Fitting a minibinder to a DNA methyltransferase

How can a small protein cover exposed aromatic rings while also satisfying the charged groups between them? That is the problem posed by this largely helical site on DNA (cytosine-5-)-methyltransferase, where tryptophan and phenylalanine lie among aspartates, glutamates and lysines.

Target sequence: MGNNLKFIDFCSGIGGGRLGLELNGMQCIAHSEIDPAADKTYQLFFNDKNNLGDLTKIQIDTLPDFDLMLAGFPCQAFSIVGKREGFEDERGQIIYHLIDILTWKNIPYFILENVKGLVNHNKGKTLKSILFLLEQTGYDVYYQTLDSQFYGVPQMRERIYFIGIRKDIKHQPYKFPEKVECKAIEHYLSDERNYFFDKDNLTFKKYLTNKYNQGKIDLNTILKQDYNVIDWRQSDFRLYQGKTPTLRTGRHGILYTKNGKLRKLSGYEALLLQGFPIETAQKVIEYQLPDSKVLSQAGNAMTVTVIHKLAENLLRSIGK

Starting binder, 63 residues: MTVEEITALAEAMSFAEVKQYHADFLAQFRADRKTGPRDDIKEQFRQLRAVRRVDFRSWLAAN

The predicted pose of the binder on its target:
């Protein structure tokens, strides 16, 4: 689908959201990312060094004109409860900087993303406050929690998404996308490198016999079927079949069964579980990026296939 | 007006008044931004942000 919409990829990480927008024919004209390791991966994926750096220090009046703001803003920087009413007086909060850009540039559209925990933060007052601020900046705002497992990847990942259309732009009411089937998980758990996990690992064995897992988990039975997924990031193991729990930046303890053995989830596989194309994900193998860095970067990414469908429906709503 | 004077004016308004003042200020800023001198527009933006902060804090107090 061809269009001439230009976007800036704010808080870009490794560019999962950028890929989703590019699948709709949109053009990335800049990105903003402060983590050098994420930007190195971004440059590898996109051959694009146009990094605006720290979003909080951008000279807004020097930005080129663009049509769509893409941003996954961090929830940990937001506080509105108790003696810290509303947003902080200091301009360290990402959401305020995003709103300043929307205000000055008068941007037609936005897609924003946050963790599901935002919905209940401060008994819902945080979400109401963000919606108020976005509405007061001149947007019709649509929002919903979506789970990536229903949008083309077998990862359980709930995030809240905000779609903004400037009020003066005629549009059909925005509708969130219909569910999309994914391939069987074996297409994503496809790294052929040696990622075997030793089932005789002392901590793993200790946890198998603890009060949470005893009688619930029979490793010999689990090993008899391929693609049982074990989340051992905490001592209370979680089991899944044919899907993974949410990938995260700081905890990498996801295992799966294949051919009677346990395997560790690799960074390459984590990228596939976020919907990165195979040819993009293969670059981390080809260029030998550290696996722990790739796992963290994938855990921080937006799901490509979710953004793809969100933006597809935005184009339909605005008649493009 | 200075940012300090605009802030004081907005703080004296009711919630309904500051909400409307913010909306009018935003509309005027966006109209002026197309044609106004750069330094004037930058100052108007600082004033707008001050009004927005007061509007938000007034909304929080009312809700």
């Amino acid at each position: 689908m061809g269009n001439n919409l230009k976007f800036i990829d704010f808080c870009s990480g490794i560019g999962g959201g950028r890929l989703g927008l590019e699948l709709n024919g949109m053009q990335c004209i800049a990105h903003s990312e402060i983590d050098p390791a994420a930007d190195k991966t971004y440059q590898l994926f996109f051959n694009d060094k146009n990094n605006l750096g720290d979003l909080t220090k951008i000279q807004i009046d020097t930005l080129p004109d663009f049509d769509l703001m893409l941003a996954g803003f961090p929830c940990q920087a937001f506080s509105i409860v108790g003696k810290r009413e509303g947003f902080e007086d200091e301009r360290g909060q990402i959401i305020y900087h995003l709103i300043d850009i929307l205000t000055w540039k008068n941007i037609p559209y936005f897609i924003l993303e946050n963790v599901k925990g935002l919905v209940n933060h401060n008994k819902g007052k945080t979400l109401k406050s963000i919606l108020f601020l976005l509405e007061q900046t001149g947007y019709d705002v649509y929002y919903q929690t979506l789970d990536s497992q229903f949008y083309g990847v077998p990862q359980m990942r709930e995030r809240i998404y905000f779609i903004g259309i400037r009020k003066d732009i005629k549009h059909q009411p925005y509708k969130f996308p219909e569910k999309v089937e994914c391939k069987a998980i074996e297409h994503y758990l496809s790294d052929e490198r040696n990622y075997f996990f030793d089932k005789d690992n002392l901590t793993f064995k200790k946890y198998l016999t603890n009060k949470y897992n005893q009688g619930k988990i029979d490793l010999n039975t689990i090993l008899k079927q391929d693609y049982n997924v074990i989340d051992w990031r905490q001592s209370d193991f979680r089991l899944y079949q044919g899907k993974t729990p949410t990938l995260r930046t700081g905890r990498h303890g996801i295992l799966y069964t294949k051919n009677g053995k346990l395997r560790k989830l690799s960074g390459y596989e984590a990228l596939l579980l976020q919907g990165f194309p195979i040819e993009t994900a293969q670059k981390v193998i080809e260029y030998q990026l550290p696996d722990s860095k790739v796992l963290s970067q994938a855990g921080n990414a937006m799901t490509v296939t979710v953004i793809h469908k969100l933006a597809e429906n935005l184009l339909r709503s605005i008649g493009k | 007006m200075t940012v300090e004077e605009i802030t004081a004016l907005a703080e004296a308004m009711s919630f309904a008044e500051v909400k409307q003042y913010h909306a009018d200020f935003l509309a005027q800023f966006r109209a002026d931004r197309k044609t106004g001198p750069r330094d004037d527009i930058k100052e108007q933006f600082r004033q707008l942000r001050a009004v927005r902060r007061v509007d938000f804090r007034s909304w929080l107090a009312a809700n």

Every structure and binding effect here is a computed estimate, and none has been measured. The binder meets the target with its second and third helices. Each round mutates the parent, meaning the best binder so far, and mutations carry forward only when they improve on it.

Problem 1. On binder helix 3, Leu48 grazes target Thr103, while Phe56 rests against target Phe87, Ser129, Phe132 and Leu133. Would you expect L48N with F56Y to destabilise the complex?

Solution. Yes, severe destabilisation is predicted, and no reliable binding pose emerges. Burying a tyrosine hydroxyl may be costly, and asparagine may weaken the helix, but the effects cannot be separated.

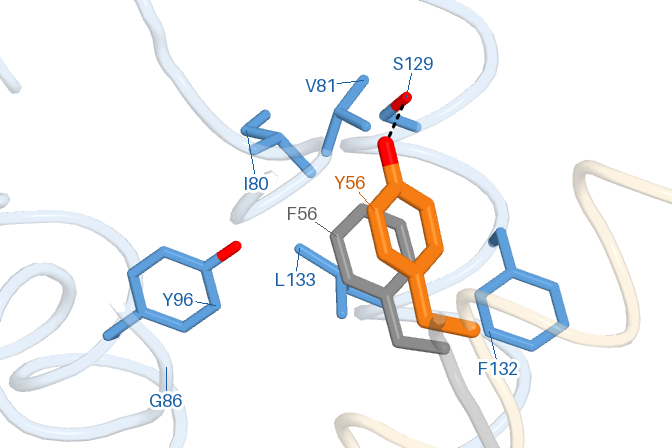
F56Y near target Ser129, Phe132 and Leu133, with the old side chain gray, the new one orange and target residues blue. Each close-up shows one of several predicted models, with close polar atoms joined by dashes; a bond that most other predictions lack is treated as absent in the text.

Problem 2. Binder Arg38 and Arg57, on helix 3, brush target Asp61 and Phe87 respectively. Does the variant with R38P and R57M still hold on as well as before?

Solution. No, it is predicted to hold far less well and cannot be placed with confidence. Proline, lacking a backbone amide hydrogen, may disturb the helix, though R57M could contribute.

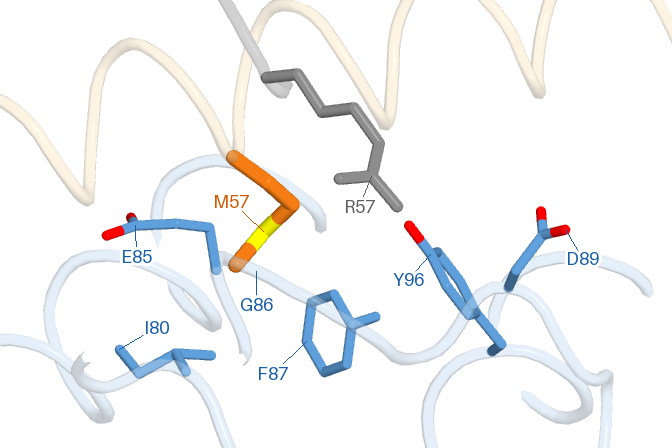
R57M, with the variant overlaid on the parent's pose, near target Glu85, Phe87 and Asp89.

Problem 3. On helix 3, binder Ile41 leans on target Trp104, while Arg57 skims target Phe87. What is the expected affinity change for I41V with R57Q?

Solution. None to speak of. Val41 still reaches the tryptophan, Gln57 finds no lasting partner, and binder Arg52 loses its hydrogen bond to target Thr103. The smaller hydrophobic side chain apparently suffices at 41.

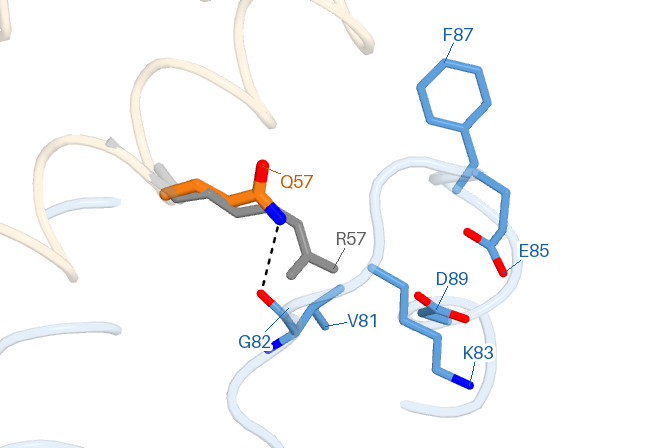
R57Q near target Val81, Glu85 and Phe87.

Problem 4. Binder Leu26, on helix 2, sits against target Thr137, and Arg49, on helix 3, lies against target Asp100 in a salt bridge. Do L26V and R49P tighten the grip?

Solution. Seemingly not; the predicted grip loosens drastically, leaving no trustworthy pose. A mid-helix proline probably distorts the backbone as well as removing the charge, although the shorter valine may also matter.

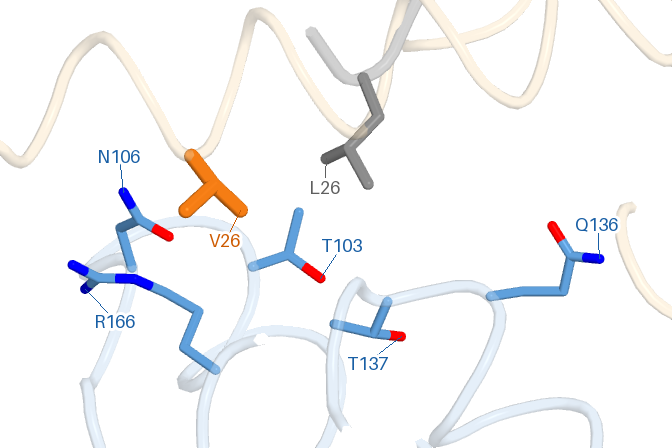
L26V, with the variant overlaid on the parent's pose, near target Thr103, Gln136 and Thr137.

Problem 5. Binder Phe29, on helix 2, covers target Thr103 and Trp104. After F29H, does the binder bind more or less avidly?

Solution. Far less avidly, the prediction suggests, with no dependable pose. This mutation stands alone, so the position itself matters. Histidine's smaller, more polar ring is presumably a poor substitute beside the tryptophan.

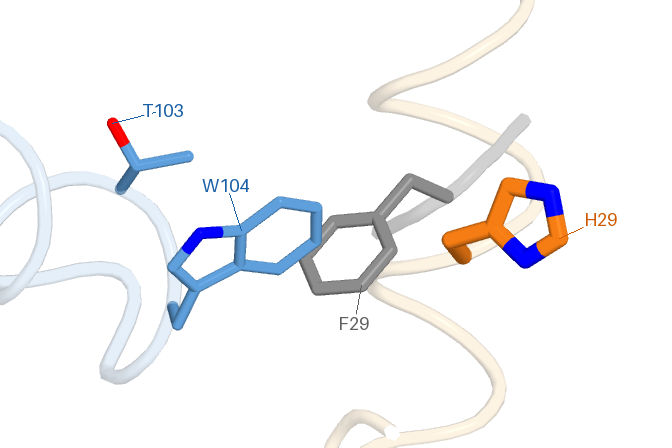
F29H beside target Thr103 and Trp104.

Problem 6. Binder Arg49 both presses against target Asp100 and pairs with its charge. Would you expect R49K to destabilise the complex?

Solution. No, the complex is predicted to be stabilised, and this variant becomes the parent. Lys49 keeps the salt bridge without the packing, while binder Arg52 loses its hydrogen bond to target Thr103. These contacts do not explain the gain.

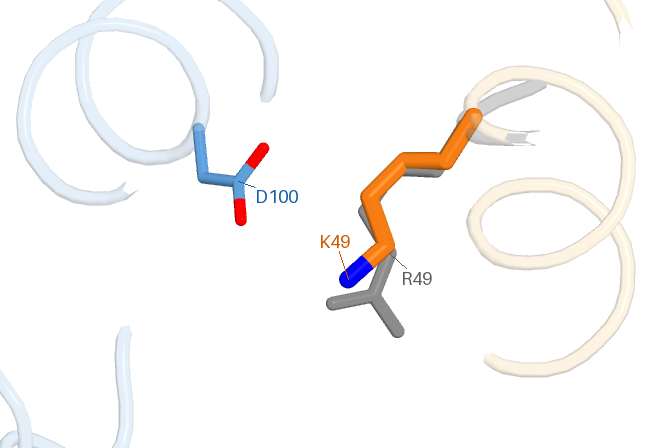
R49K beside target Asp100.

Problem 7. On helix 3, binder Gln47 has no regular target partner, and Asp55 lies against target Phe132. Does the variant with Q47K and D55L hold on as well as its parent?

Solution. Yes, and even better in the model, so both mutations join R49K in the parent. Leu55 contacts target Phe132 and Gln136, while Lys47 stays clear of the target. Binder Phe15 now reaches Phe132 too, though binder Phe29 leaves target Thr103. Leucine plausibly suits an aromatic face better than a carboxylate, which is costly to strip of water, but neither mutation was tested alone.

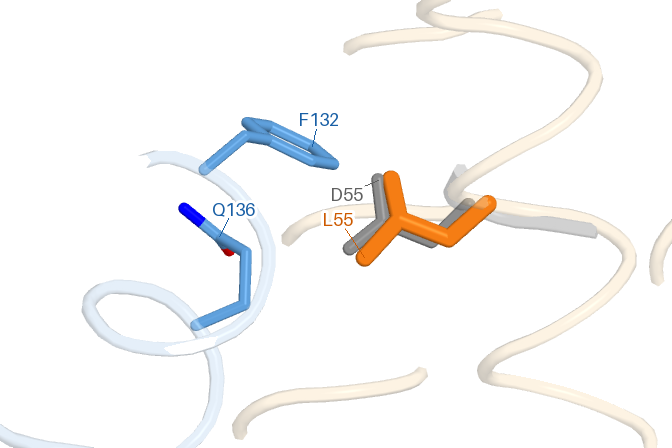
D55L beside target Phe132 and Gln136.

Problem 8. Binder Ile41 still rests on target Trp104. What is the expected affinity change for I41M?

Solution. Essentially none. Met41 keeps that contact, and binder Arg33 comes near the like charge of target Lys105. As valine also served, position 41 seems to accept various hydrophobic shapes.

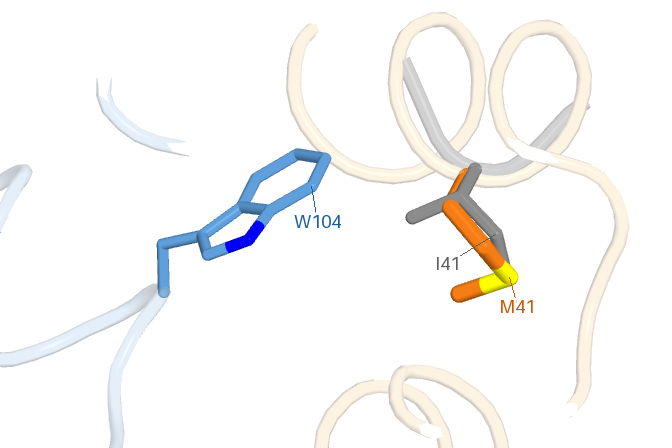
I41M beside target Trp104.

Problem 9. Binder Lys49 forms a salt bridge with target Asp100. Does the reversion K49R make the binder hold on more tightly?

Solution. Seemingly not; its modelled grip stays similar, and the parent keeps lysine. Arginine makes the same bridge. Lysine's earlier advantage does not recur here, so it may depend on the surrounding sequence.

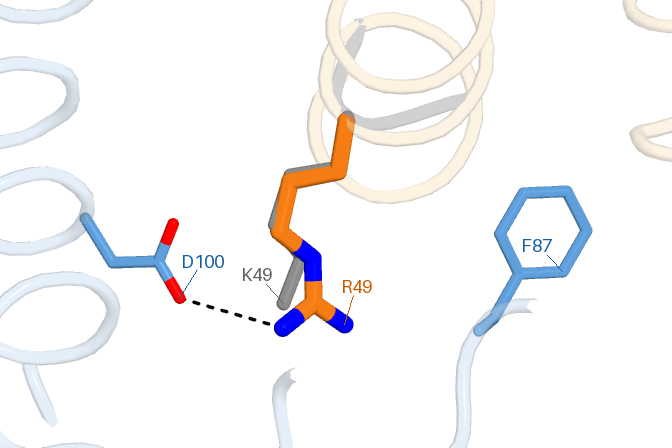
K49R near target Phe87 and Asp100.

Problem 10. Binder Leu26 touches target Thr137, and Leu55 touches target Phe132 and Gln136. After L26A and L55F, is binding more or less avid?

Solution. Less avid, by prediction. Phe55 keeps the same partners, but Ala26 no longer reaches the target. Binder Phe15 and Lys19 also lose target Phe132 and Gln136 respectively. A gap at 26, crowding at 55, or both could be responsible.

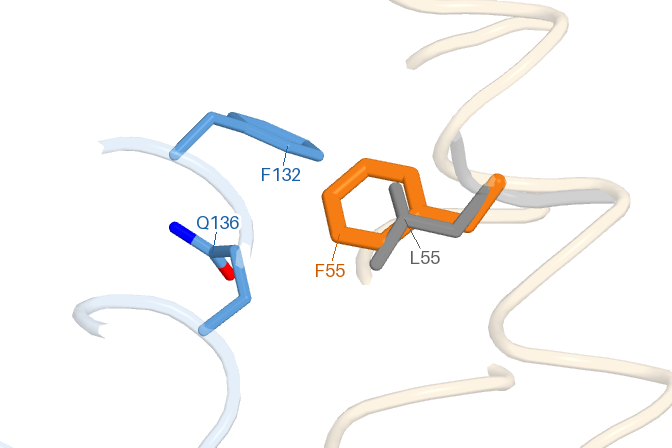
L55F beside target Phe132 and Gln136.

Problem 11. On helix 3 of the parent, Arg53 meets target Phe87 and Leu60 meets target Val81. Would you expect R53E with L60K to destabilise the complex?

Solution. No, computed stability stays about the same. Glu53 retains Phe87 and adds a salt bridge to target Arg91, while Lys60 only grazes target Phe87 and Glu90. The new charge pair may offset lost packing, or both may matter little.

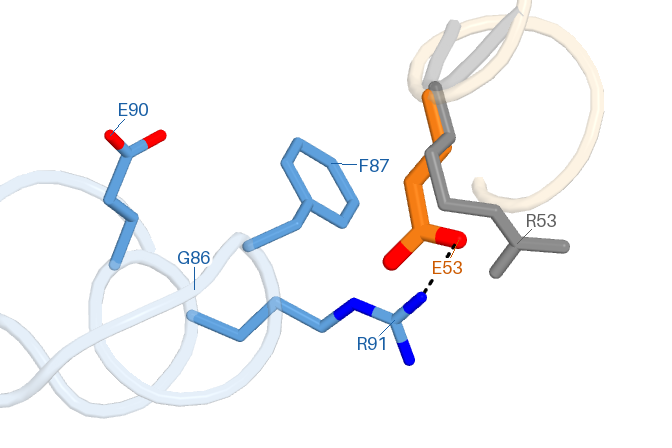
R53E near target Phe87, Glu90 and Arg91.

Problem 12. Binder Trp59, late in helix 3, spans target Lys128, Ser129 and Phe132. Does the W59Y variant still hold on as well?

Solution. Yes, about as well in the prediction. Tyr59 gives up Lys128 but keeps the others, and binder Leu60 gains target Ile80. A smaller aromatic ring appears to cover enough of this patch.

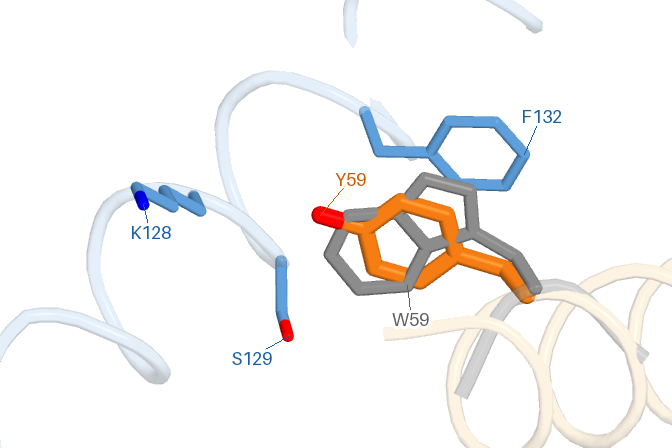
W59Y beside target Lys128, Ser129 and Phe132.

Problem 13. In this parent, Arg38 forms a salt bridge with target Asp61. What affinity change is expected for R38H?

Solution. Nothing appreciable. His38 sits against Asp61 and hydrogen-bonds to it, while binder Phe29 regains target Thr103. A hydrogen bond can apparently stand in for the charge pair here.

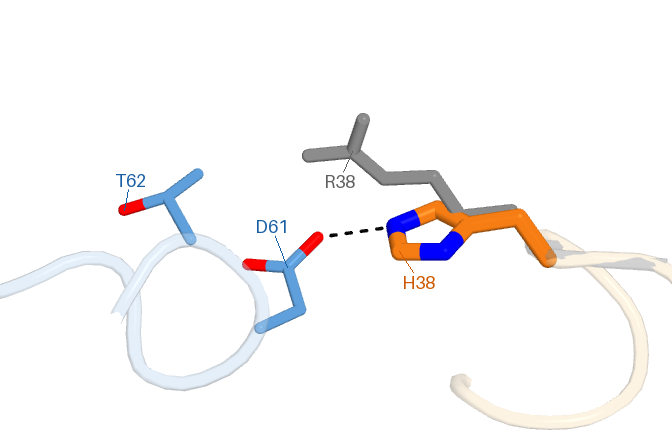
R38H beside target Asp61 and Thr62.

Problem 14. Binder Arg33, on helix 2, lies on target Trp104 and hydrogen-bonds to the backbone there and at Lys105. Binder Phe56 nestles among target Ile80, Ser129, Phe132 and Leu133. After R33L and F56W, is binding more or less avid?

Solution. Less avid, the model suggests. Leu33 loses the backbone bonds and scarcely reaches Trp104. Trp56 keeps Leu133 but shifts to target Val81, Glu90 and Tyr96. Leucine's side chain cannot donate hydrogen bonds, and tryptophan may be too bulky for the original niche; either could explain the decline.

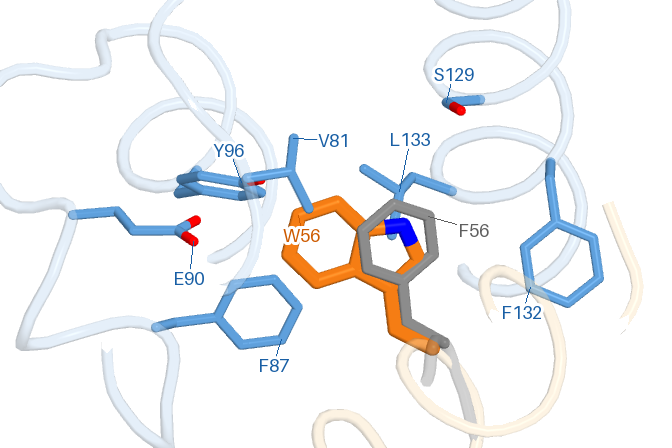
F56W among target Val81, Glu90, Tyr96, Phe132 and Leu133.

Problem 15. On helix 3, binder Phe45 covers target Asp100, Thr103 and Trp104, while Arg57 brushes target Glu85. Do F45K and R57Y tighten the grip?

Solution. Seemingly not; the computed grip loosens. Lys45 keeps Trp104 and forms a salt bridge to Asp100, and Tyr57 hydrogen-bonds to the target backbone at Val81 and Gly82. However, binder Arg52 and Lys42 lose their bridges to target Asp100 and Asp61 respectively. The added contacts probably fail to repay the loss of the ring and the existing charge pairs.

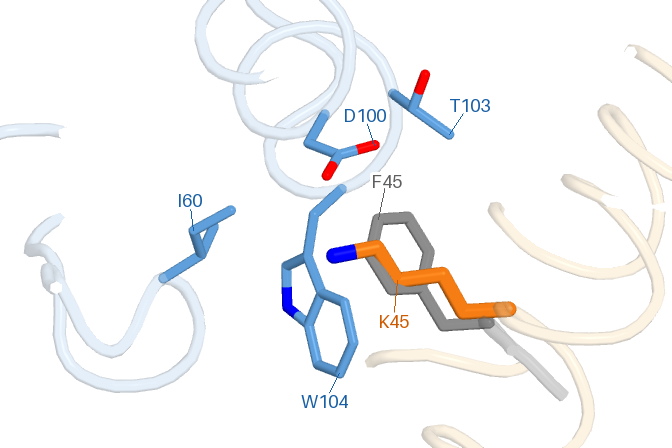
F45K near target Asp100, Thr103 and Trp104.

Problem 16. Binder Arg52, on helix 3, forms salt bridges with target Glu90 and Asp100 and lies along target Ile99 and Leu133. Binder Arg57 skims target Glu85. Would you expect R52T with R57N to destabilise the complex?

Solution. No, predicted stability is much the same. Thr52 makes only glancing contact with target Phe87 and Leu133, as Asn57 does with target Gly82 and Lys83. The contacts leave this tolerance unexplained, though salt bridges often barely repay the cost of shedding water.

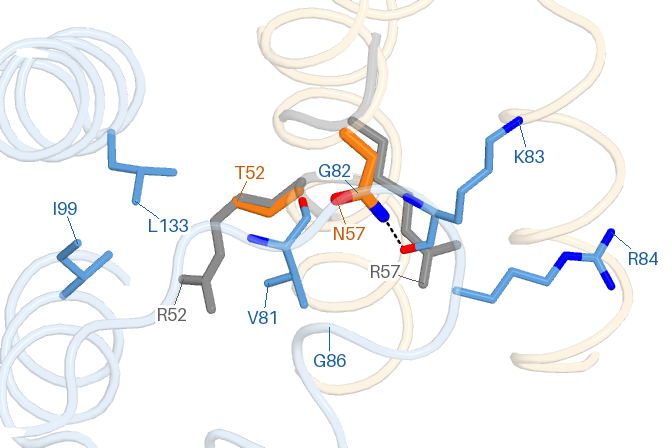
R52T and R57N near target Gly82, Lys83, Ile99 and Leu133.

Problem 17. Binder Arg33 bonds to the target backbone at Trp104 and Lys105 and shares that tryptophan with binder Phe45, which also covers target Asp100 and Thr103. Does the variant with R33Q and F45V hold on as well as before?

Solution. No, it is predicted to hold less well. Gln33 keeps only the backbone bond to Trp104, Val45 touches only Trp104, and binder Arg52 loses its bridge to Asp100. The shorter side chains probably enclose the tryptophan less fully, though their separate costs are unknown.

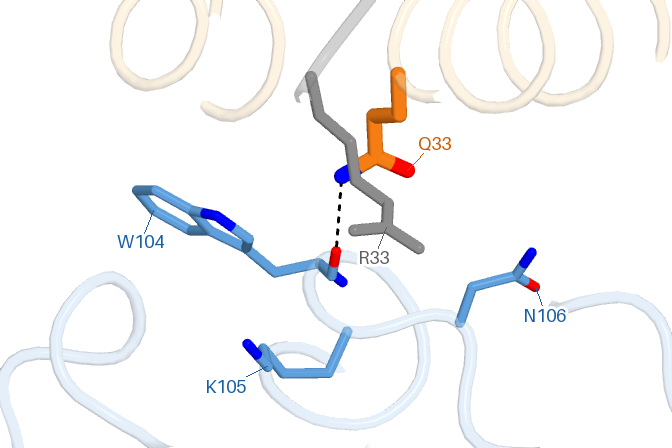
R33Q beside target Trp104, Lys105 and Asn106.

The best design is the parent from round 7, carrying Q47K, R49K and D55L. It has a confidently modelled interface and is predicted to bind far better than the starting binder.

Final sequence: MTVEEITALAEAMSFAEVKQYHADFLAQFRADRKTGPRDDIKEQFRKLKAVRRVLFRSWLAAN

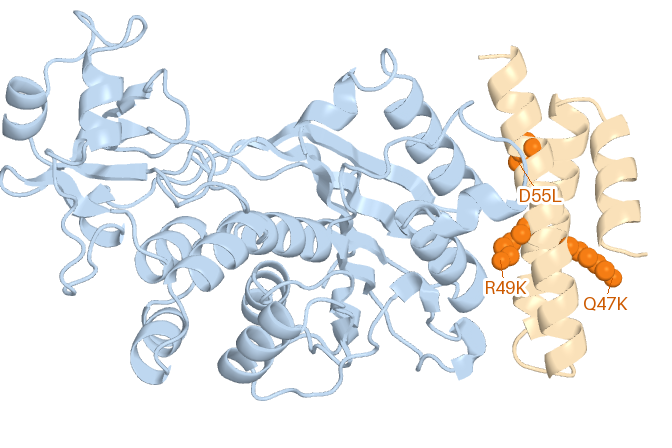
The final complex, with the target pale blue, the binder pale orange and the side chains changed by Q47K, R49K and D55L as orange spheres.

The predictions favor hydrophobic cover for target Trp104 and Phe132. Around Trp104, the clearest case is for binder Phe29, while paired mutations suggest keeping Phe45 and the long hydrogen-bond donor Arg33. Binder position 41 accepts isoleucine, valine or methionine. Nearby, binder Leu26 covers target Thr137, and binder Arg30, never varied, bonds to the target backbone. Around Phe132, the favored binder residues are leucine at 55, phenylalanine at 56, and tryptophan or tyrosine at 59.

Between these patches, the predictions favor a positive charge at binder position 49 facing target Asp100, with lysine at least as good as arginine. Binder positions 38, 52, 53, 57 and 60 tolerate some polar replacements. The changes to avoid, judging mostly from paired mutations, are proline in helix 3, polar substitutes for the interface phenylalanines, shorter side chains at 26, 33 and 45, and bulkier ones at 55 and 56.